Interviewer: A methionine sits in a loop of this site, between a proline and a glycine. The target is a HemN C-terminal domain-containing protein from Vibrio, possibly just one domain of it.

Its sequence is: MQSNLCLQLHSSLHMDSLTLLRYLTLQPMGICHFAEIQSSITDYLSHPIDKVLNTLQSSDCIHLKENRIALTDFGLDFVEMNNYT

The starting nanobody is: EVQLVESGGGLVQPGGSLRLSCAASGREERIEAMGWYRQAPGKGRELVAGIRIRRDIAGYADSVKGRFTISRDNAKNTLYLQMNSLRPEDTAVYYCAFLEAYRSRDGGGFEEYWGQGTLVTVSS

Predicted starting complex, target first:
């Protein structure tokens, strides 16, 4: 199951990943500028935001383009699975 | 190729309401979200409301939260923006947008498509 990559987040970056993804679910179309998310959530993360973003991008939970971050349907599914446990 | 046609703009007094419509044609299977941008004179484009297609999850900019509601009619492939309690600062050209997501060899990405826009003027 290739979604195992998102499941593997639970051991080291799980909570930071959920924090970032949950923030995105509240944004229009799931999109925000990098500067906005950096200023809005960095203080709530245990890991550097670049590491969290790279982890989420490599697991297909977000897309990065220029200075914008976009939630994917896969990232949305990950958040929703973790909202009920 | 996705084609977008906005309608419903006009002149309205402060506190009034308008409903914008966006008809889409040529739908792509990779479209994950639809939304509305606006651009006031002399300002950059602001994404104010959007909805995720698969889950119908809506998100809003703080400036419009509680006043604007995005919805869609899947049967007609139409996106709506209900704008209530309008303020002069809501004056802008409003653009319907689609987010198309794709995967590439260098990682995932997305593209946005915009229509020609519909003017909303909120003035006494």
């Amino acid at each position: 199951m290739q979604s195992n990559l998102c499941l593997q987040l639970h051991s080291s970056l799980h909570m930071d990943s959920l924090t970032l993804l949950r923030y995105l679910t509240l944004q229009p179309m799931g999109i925000c500028h990098f500067a906005e998310i950096q200023s809005s959530i960095t203080d709530y993360l245990s890991h550097p935001i670049d590491k969290v973003l790279n982890t989420l991008q490599s697991s297909d939970c977000i897309h990065l383009k220029e200075n914008r971050i976009a939630l994917t349907d896969f990232g949305l599914d990950f958040v929703e699975m973790n909202n009920y446990t | 190729e996705v084609q977008l046609v906005e309608s419903g703009g006009g002149l309205v007094q402060p506190g009034g309401s308008l409903r914008l419509s966006c008809a889409a044609s040529g739908r792509e299977e990779r479209i994950e979200a639809m939304g509305w941008y606006r651009q006031a004179p002399g300002k950059g484009r602001e994404l104010v409301a959007g909805i995720r297609i698969r889950r119908d999850i809506a998100g809003y900019a703080d400036s419009v939260k509680g006043r604007f509601t995005i919805s869609r009619d899947n049967a007609k492939n139409t996106l709506y923006l209900q704008m209530n309690s309008l303020r002069p600062e809501d004056t802008a050209v409003y653009y319907c947008a689609f987010l198309e997501a794709y995967r590439s060899r260098d990682g995932g990405g997305f593209e946005e498509y915009w229509g020609q826009g519909t003017l909303v003027t909120v003035s006494s």

How do they meet?

Designer: All structures and binding outcomes here come from computed predictions of the interface, not from measurements. Numbering the nanobody sequentially, its Ala33, Leu47 and Leu99 rest on that methionine, the target's Met29. Its CDR2 arginines face the target's acidic Asp73, Asp77 and Glu80, while its CDR3 glutamates pair with the target's Lys65 and Arg68.

Interviewer: Take A33G+G107R. Ala33 in CDR1 lies against the target's Met29, and Gly107 in CDR3 has no lasting contact. Would this variant bind better or worse than the start?

Designer: Better, by prediction, so it becomes the parent. Gly33 only grazes Met29, and Arg107 finds no regular partner. The binder's Arg54 loses its bonds to the target's Asp73 and settles against Asp77. These contacts don't clearly explain the gain.

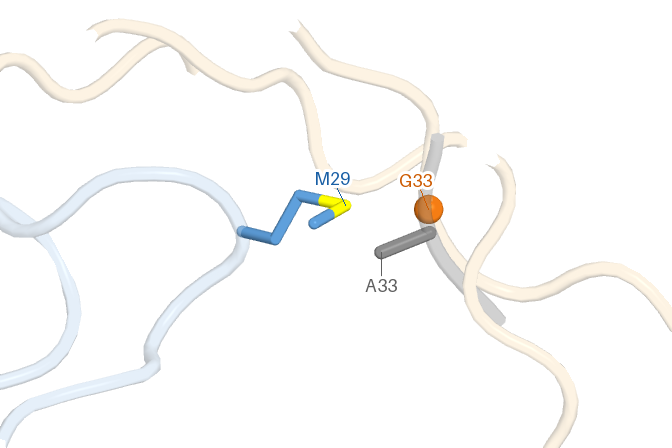
A33G beside the target's Met29, with old side chains gray, new ones orange and target residues blue. Dashes in these pictures mark polar contacts in a single prediction; the text goes by what most predictions agree on, which may be fewer bonds.

Interviewer: In M34K+R52I+Y102N, Met34 skims the target's Met29, and Tyr102 has no stable contact. Arg52 in CDR2 touches Met29, hydrogen-bonds to the Met29 and Leu71 backbone, and pairs with Asp73. Weaker or stronger binding?

Designer: Stronger, the predictions say, and this is the new parent. Ile52 nestles against the target's Thr25, Met29 and Gly30, while Lys34 and Asn102 add little contact. A compact hydrophobic side chain may suit that loop, though three mutations share the credit.

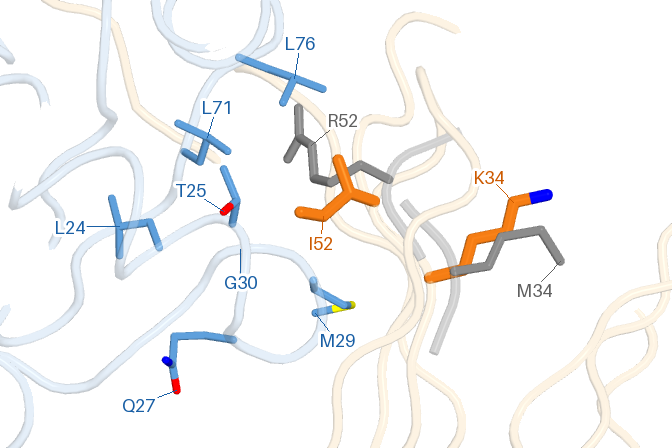
R52I and M34K near the target's Thr25, Met29 and Gly30.

Interviewer: R55L+G59L changes CDR2. Arg55 touches the target's Leu76 and forms salt bridges with Asp77 and Glu80; Gly59 brushes Leu26, Gln27 and Pro28. True or false: it binds less tightly than the parent.

Designer: True, far less tightly in prediction, with no reliable binding arrangement. Leucine may be too large for position 59, but I can't separate that from the lost salt bridges.

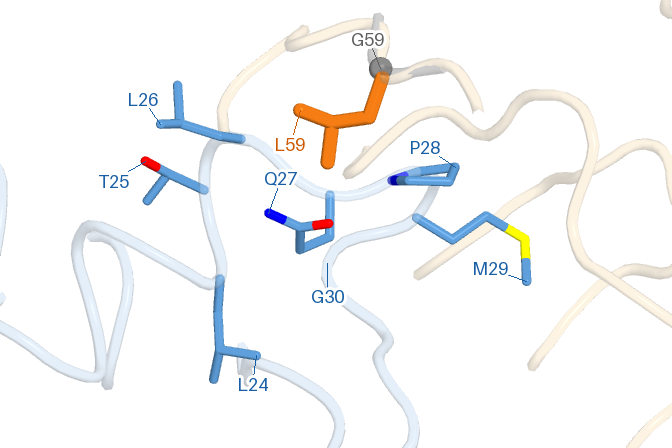
G59L overlaid on the parent's pose, near the target's Leu26, Gln27 and Pro28.

Interviewer: How does E32R+R107G+F110I affect recognition? Glu32 hydrogen-bonds to the target's His63 and Asp73 backbone, close to Asp73's like charge. Arg107 grazes Gln57 and Asp60. Phe110 in CDR3 covers His63, Lys65, Arg68 and Ala70, with a backbone hydrogen bond to Lys65.

Designer: Predicted recognition suffers. Arg32 bonds to the target's Leu71 backbone, and Gly107 skims Leu64. Ile110 loses both His63 and the Lys65 hydrogen bond, suggesting that a broad ring covers this strand surface better.

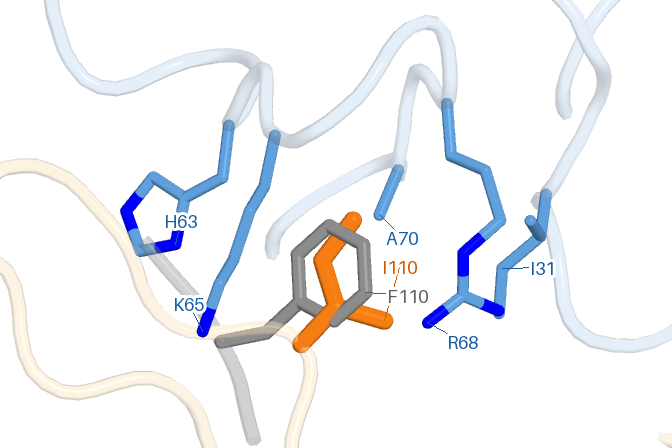
F110I against the target's His63, Lys65, Arg68 and Ala70.

Interviewer: With K34F+I52F, Lys34 hardly reaches the target's Met29, while Ile52 sits on Thr25, Met29 and Gly30. Better or worse than the parent?

Designer: Predicted to be much worse, and no convincing complex emerges. Two added rings may overcrowd the Met29 loop.

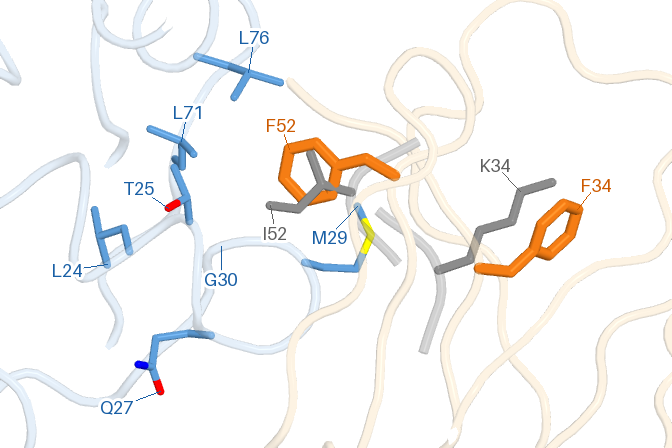
I52F and K34F around the target's Thr25, Met29 and Gly30.

Interviewer: I52R+G59A+F110L replaces that same Ile52, the Gly59 bordering the target's Leu26 to Pro28, and the Phe110 spanning His63 to Ala70. Weaker or stronger?

Designer: Weaker, as modelled. Arg52 regains its original bonds, and Ala59 presses on the target's Leu26 and Gln27. Leu110 keeps only Arg68 and Ala70. The restored polar bonds apparently can't offset the other changes, perhaps including the missing ring.

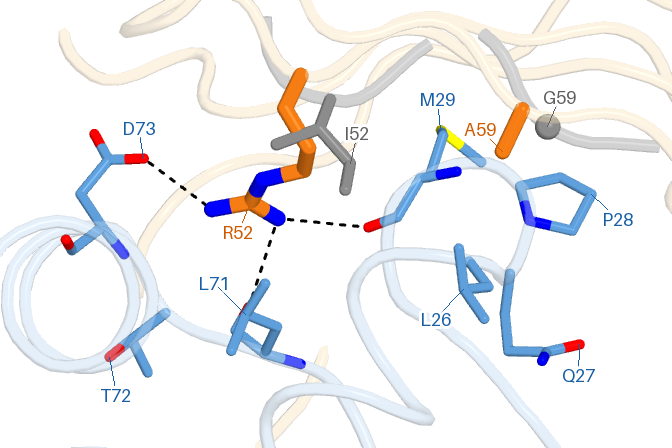
I52R and G59A with the target's Leu26, Gln27, Met29, Leu71 and Asp73.

Interviewer: In G50R+I51P+L99I, CDR2's Gly50 grazes the target's Pro28 and Met29, Ile51 grazes Met29, and CDR3's Leu99 rests on Ile31. True or false: binding is less tight.

Designer: True, with a large predicted loss. The binder shifts, Arg50 reaching the target's Thr25 backbone and Leu76, and Pro51 skimming Leu76. Ile99 keeps its contact, but the binder's Leu47 leaves Pro28 and Met29. Bulk at 50, or proline's backbone constraint, could force that move.

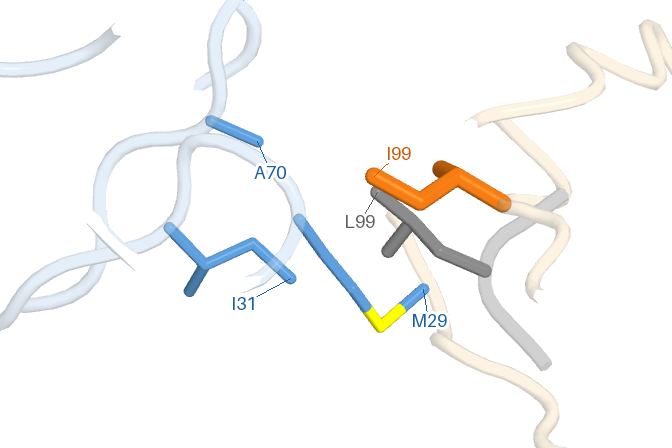
L99I near the target's Met29, Ile31 and Ala70.

Interviewer: E32T+R55G replaces Glu32, bonded to the target's His63 and Asp73 backbone, and Arg55, paired with Asp77 and Glu80. What happens to recognition?

Designer: It improves in the predictions, making this the parent. Thr32 only brushes the target's Leu71 and Asp73, and Gly55 brushes Leu76. The binder's Leu99 gains contact with Met29, and its Phe110 with Ile31. Removing an acid beside Asp73 plausibly relieves repulsion. Arg55's salt bridges look dispensable, which points toward Leu59 in the earlier R55L+G59L loss.

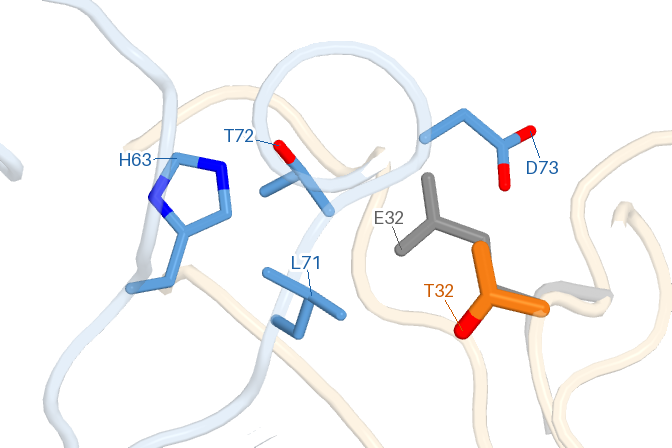
E32T beside the target's His63, Leu71 and Asp73.

Interviewer: Now G33A+L99Y. Gly33 has marginal contact with the target's Met29, and Leu99 lies on Met29 and Ile31. Better or worse than this parent?

Designer: Far worse, by prediction. Ala33 touches Met29 again, while Tyr99 trades Met29 for Ala70 and a hydrogen bond to His63. The binder's Phe110 loses Ile31, Arg68 and its Lys65 hydrogen bond, so the tyrosine may be displacing it.

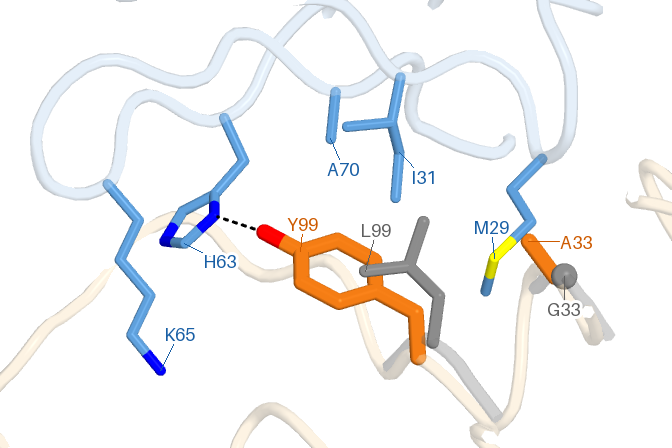
L99Y and G33A with the target's Met29, Ile31, His63 and Ala70.

Interviewer: In K34G+I51M, both original residues only skim the target's Met29. Would binding be weaker or stronger?

Designer: Weaker is the prediction. The replacements remain peripheral, yet the binder's Leu47 and Leu99 lose Met29, and its Tyr37 loses a hydrogen bond to Arg68. The effect seems indirect, perhaps through the nanobody's internal packing.

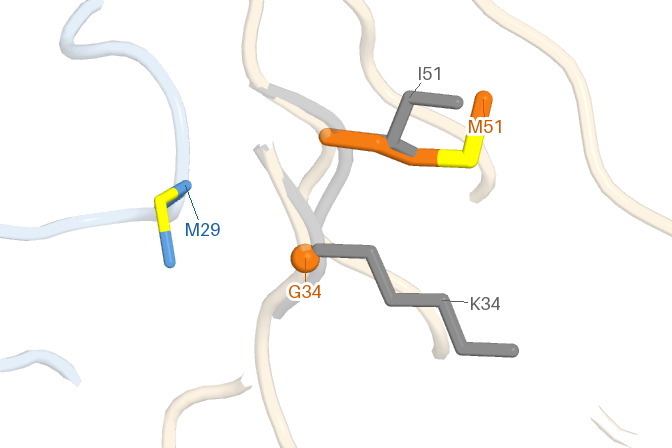
K34G and I51M near the target's Met29.

Interviewer: Consider R54N+R103Q+E112D. Arg54 lies along the target's Asp73, Leu76 and Asp77, pairing with Asp77. Arg103 brushes His63, and Glu112 pairs with Arg68. True or false: this binds less tightly.

Designer: True, in the model. Asp112 keeps its salt bridge, and Gln103 adds hydrogen bonds to the target's Gln57, Asp60 and Ile62. But Asn54 retains only Leu76. Losing a long, positive side chain at that acidic patch may outweigh the new bonds.

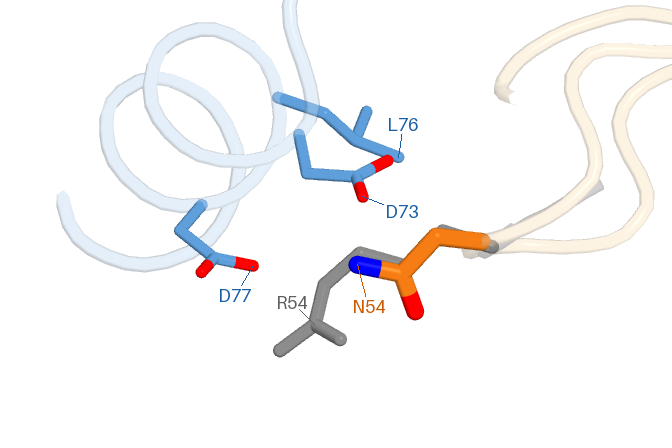
R54N facing the target's Asp73, Leu76 and Asp77.

Interviewer: What does L99G+G109A do to recognition? Leu99 covers the target's Met29 and Ile31, while Gly109 just reaches His63.

Designer: Computed recognition drops sharply. Ala109 still only grazes His63. Gly99 loses Ile31 and nearly all contact with Met29, and the binder's Tyr37 leaves Met29 too. That probably opens a gap in the hydrophobic centre.

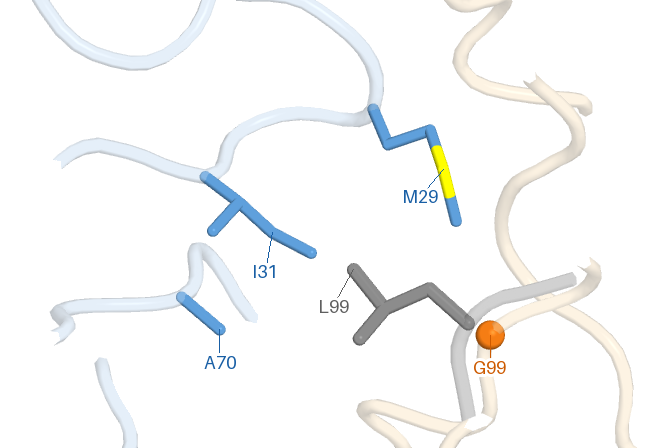
L99G beside the target's Met29 and Ile31.

Interviewer: G50L+I52Q alters Gly50, next to the target's Pro28 and Met29, and Ile52, on Thr25, Met29 and Gly30. Better or worse?

Designer: Much worse in prediction, without a dependable pose. As with arginine, position 50 may lack room, and glutamine also makes a hydrophobic contact polar.

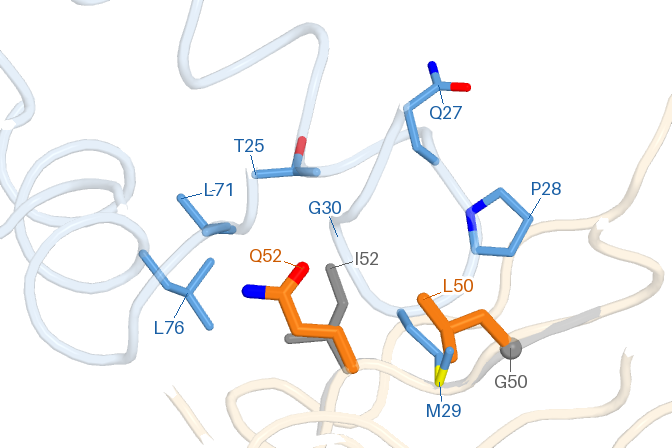
I52Q and G50L overlaid on the parent's pose, near the target's Thr25, Pro28, Met29 and Gly30.

Interviewer: T32Y+G35W+G59I changes three light contacts: Thr32 with the target's Leu71 and Asp73, Gly35 with Met29, and Gly59 with Leu26 and Pro28. Weaker or stronger?

Designer: Predicted binding is far weaker, and the binder has no clear placement. All three mutations add bulk, so crowding is plausible. A light contact need not mean spare room.

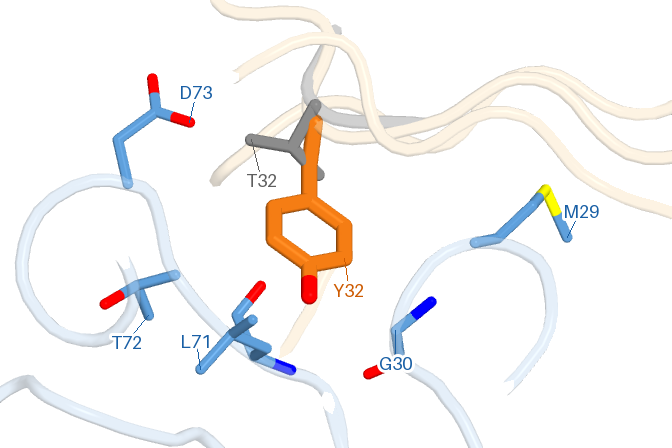
T32Y overlaid on the parent's pose, near the target's Leu71 and Asp73.

Interviewer: In G50I+E112Q, Gly50 borders the target's Pro28 and Met29, and Glu112 forms a salt bridge with Arg68. True or false: binding is less tight.

Designer: True, by a wide predicted margin, with no trustworthy complex. Gln112 removes a charge, but every variant enlarging Gly50 fares badly, so the salt bridge's own worth stays uncertain.

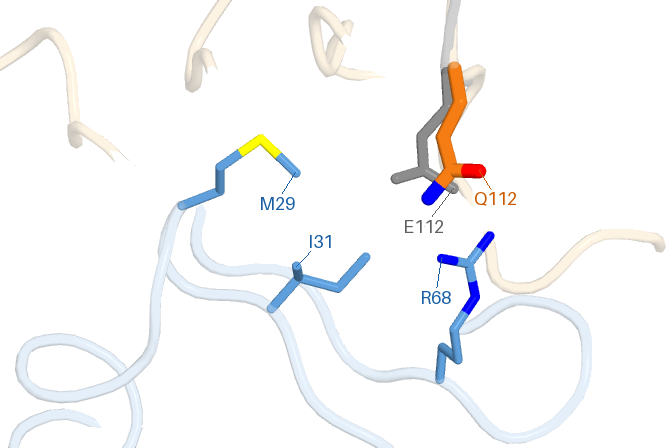
E112Q overlaid on the parent's pose, near the target's Arg68.

Interviewer: And recognition with R54N+N102K+G109L? Arg54 pairs with the target's Asp77, Asn102 hydrogen-bonds in this parent to Asp73's side chain and backbone, and Gly109 skims His63.

Designer: It suffers greatly, the predictions say. Asn54 bonds to Asp73 and Leu109's backbone to His63, but Lys102 leaves Asp73, and the binder's Leu99 loses Met29. Asparagine's precise hydrogen bonding at 102 may matter more than an opposite charge.

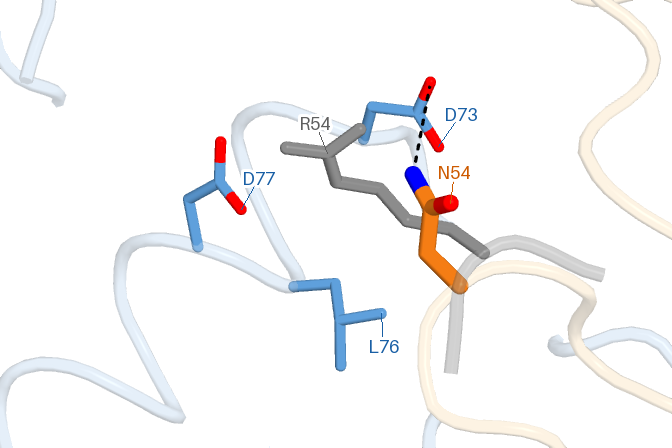
R54N with the target's Asp73, Leu76 and Asp77.

Interviewer: Which design comes out best overall?

Designer: The one carrying E32T+A33G+M34K+R52I+R55G+Y102N+G107R. It is predicted to bind far better than the start, with a confidently modelled interface.

Its sequence is: EVQLVESGGGLVQPGGSLRLSCAASGREERITGKGWYRQAPGKGRELVAGIIIRGDIAGYADSVKGRFTISRDNAKNTLYLQMNSLRPEDTAVYYCAFLEANRSRDRGGFEEYWGQGTLVTVSS

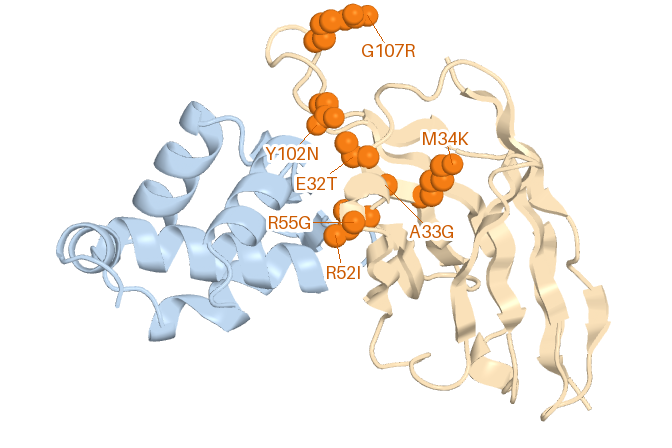
The whole final complex, with the target pale blue, the binder pale orange and side chains changed from the start as orange spheres.

Interviewer: So what does this target want from a binder?

Designer: The predictions favor a snug hydrophobic fit around the target's Met29 and Ile31, supplied by the binder's Tyr37, Leu47, Ile52 and Leu99, with an aromatic Phe110 across the neighbouring strands. Around that centre, they favor complementary polar groups: the binder's Arg54 with Asp77, Asn102 with Asp73, Arg105 with Asp60, and Glu111 and Glu112 with Lys65 and Arg68.

They also favor a small, neutral residue at binder position 32 and glycines at 33, 35, 50 and 59. Avoid bulk at those positions, reshaping Leu99, or giving up the ring at 110. Since every variant combines mutations, these preferences remain inferences.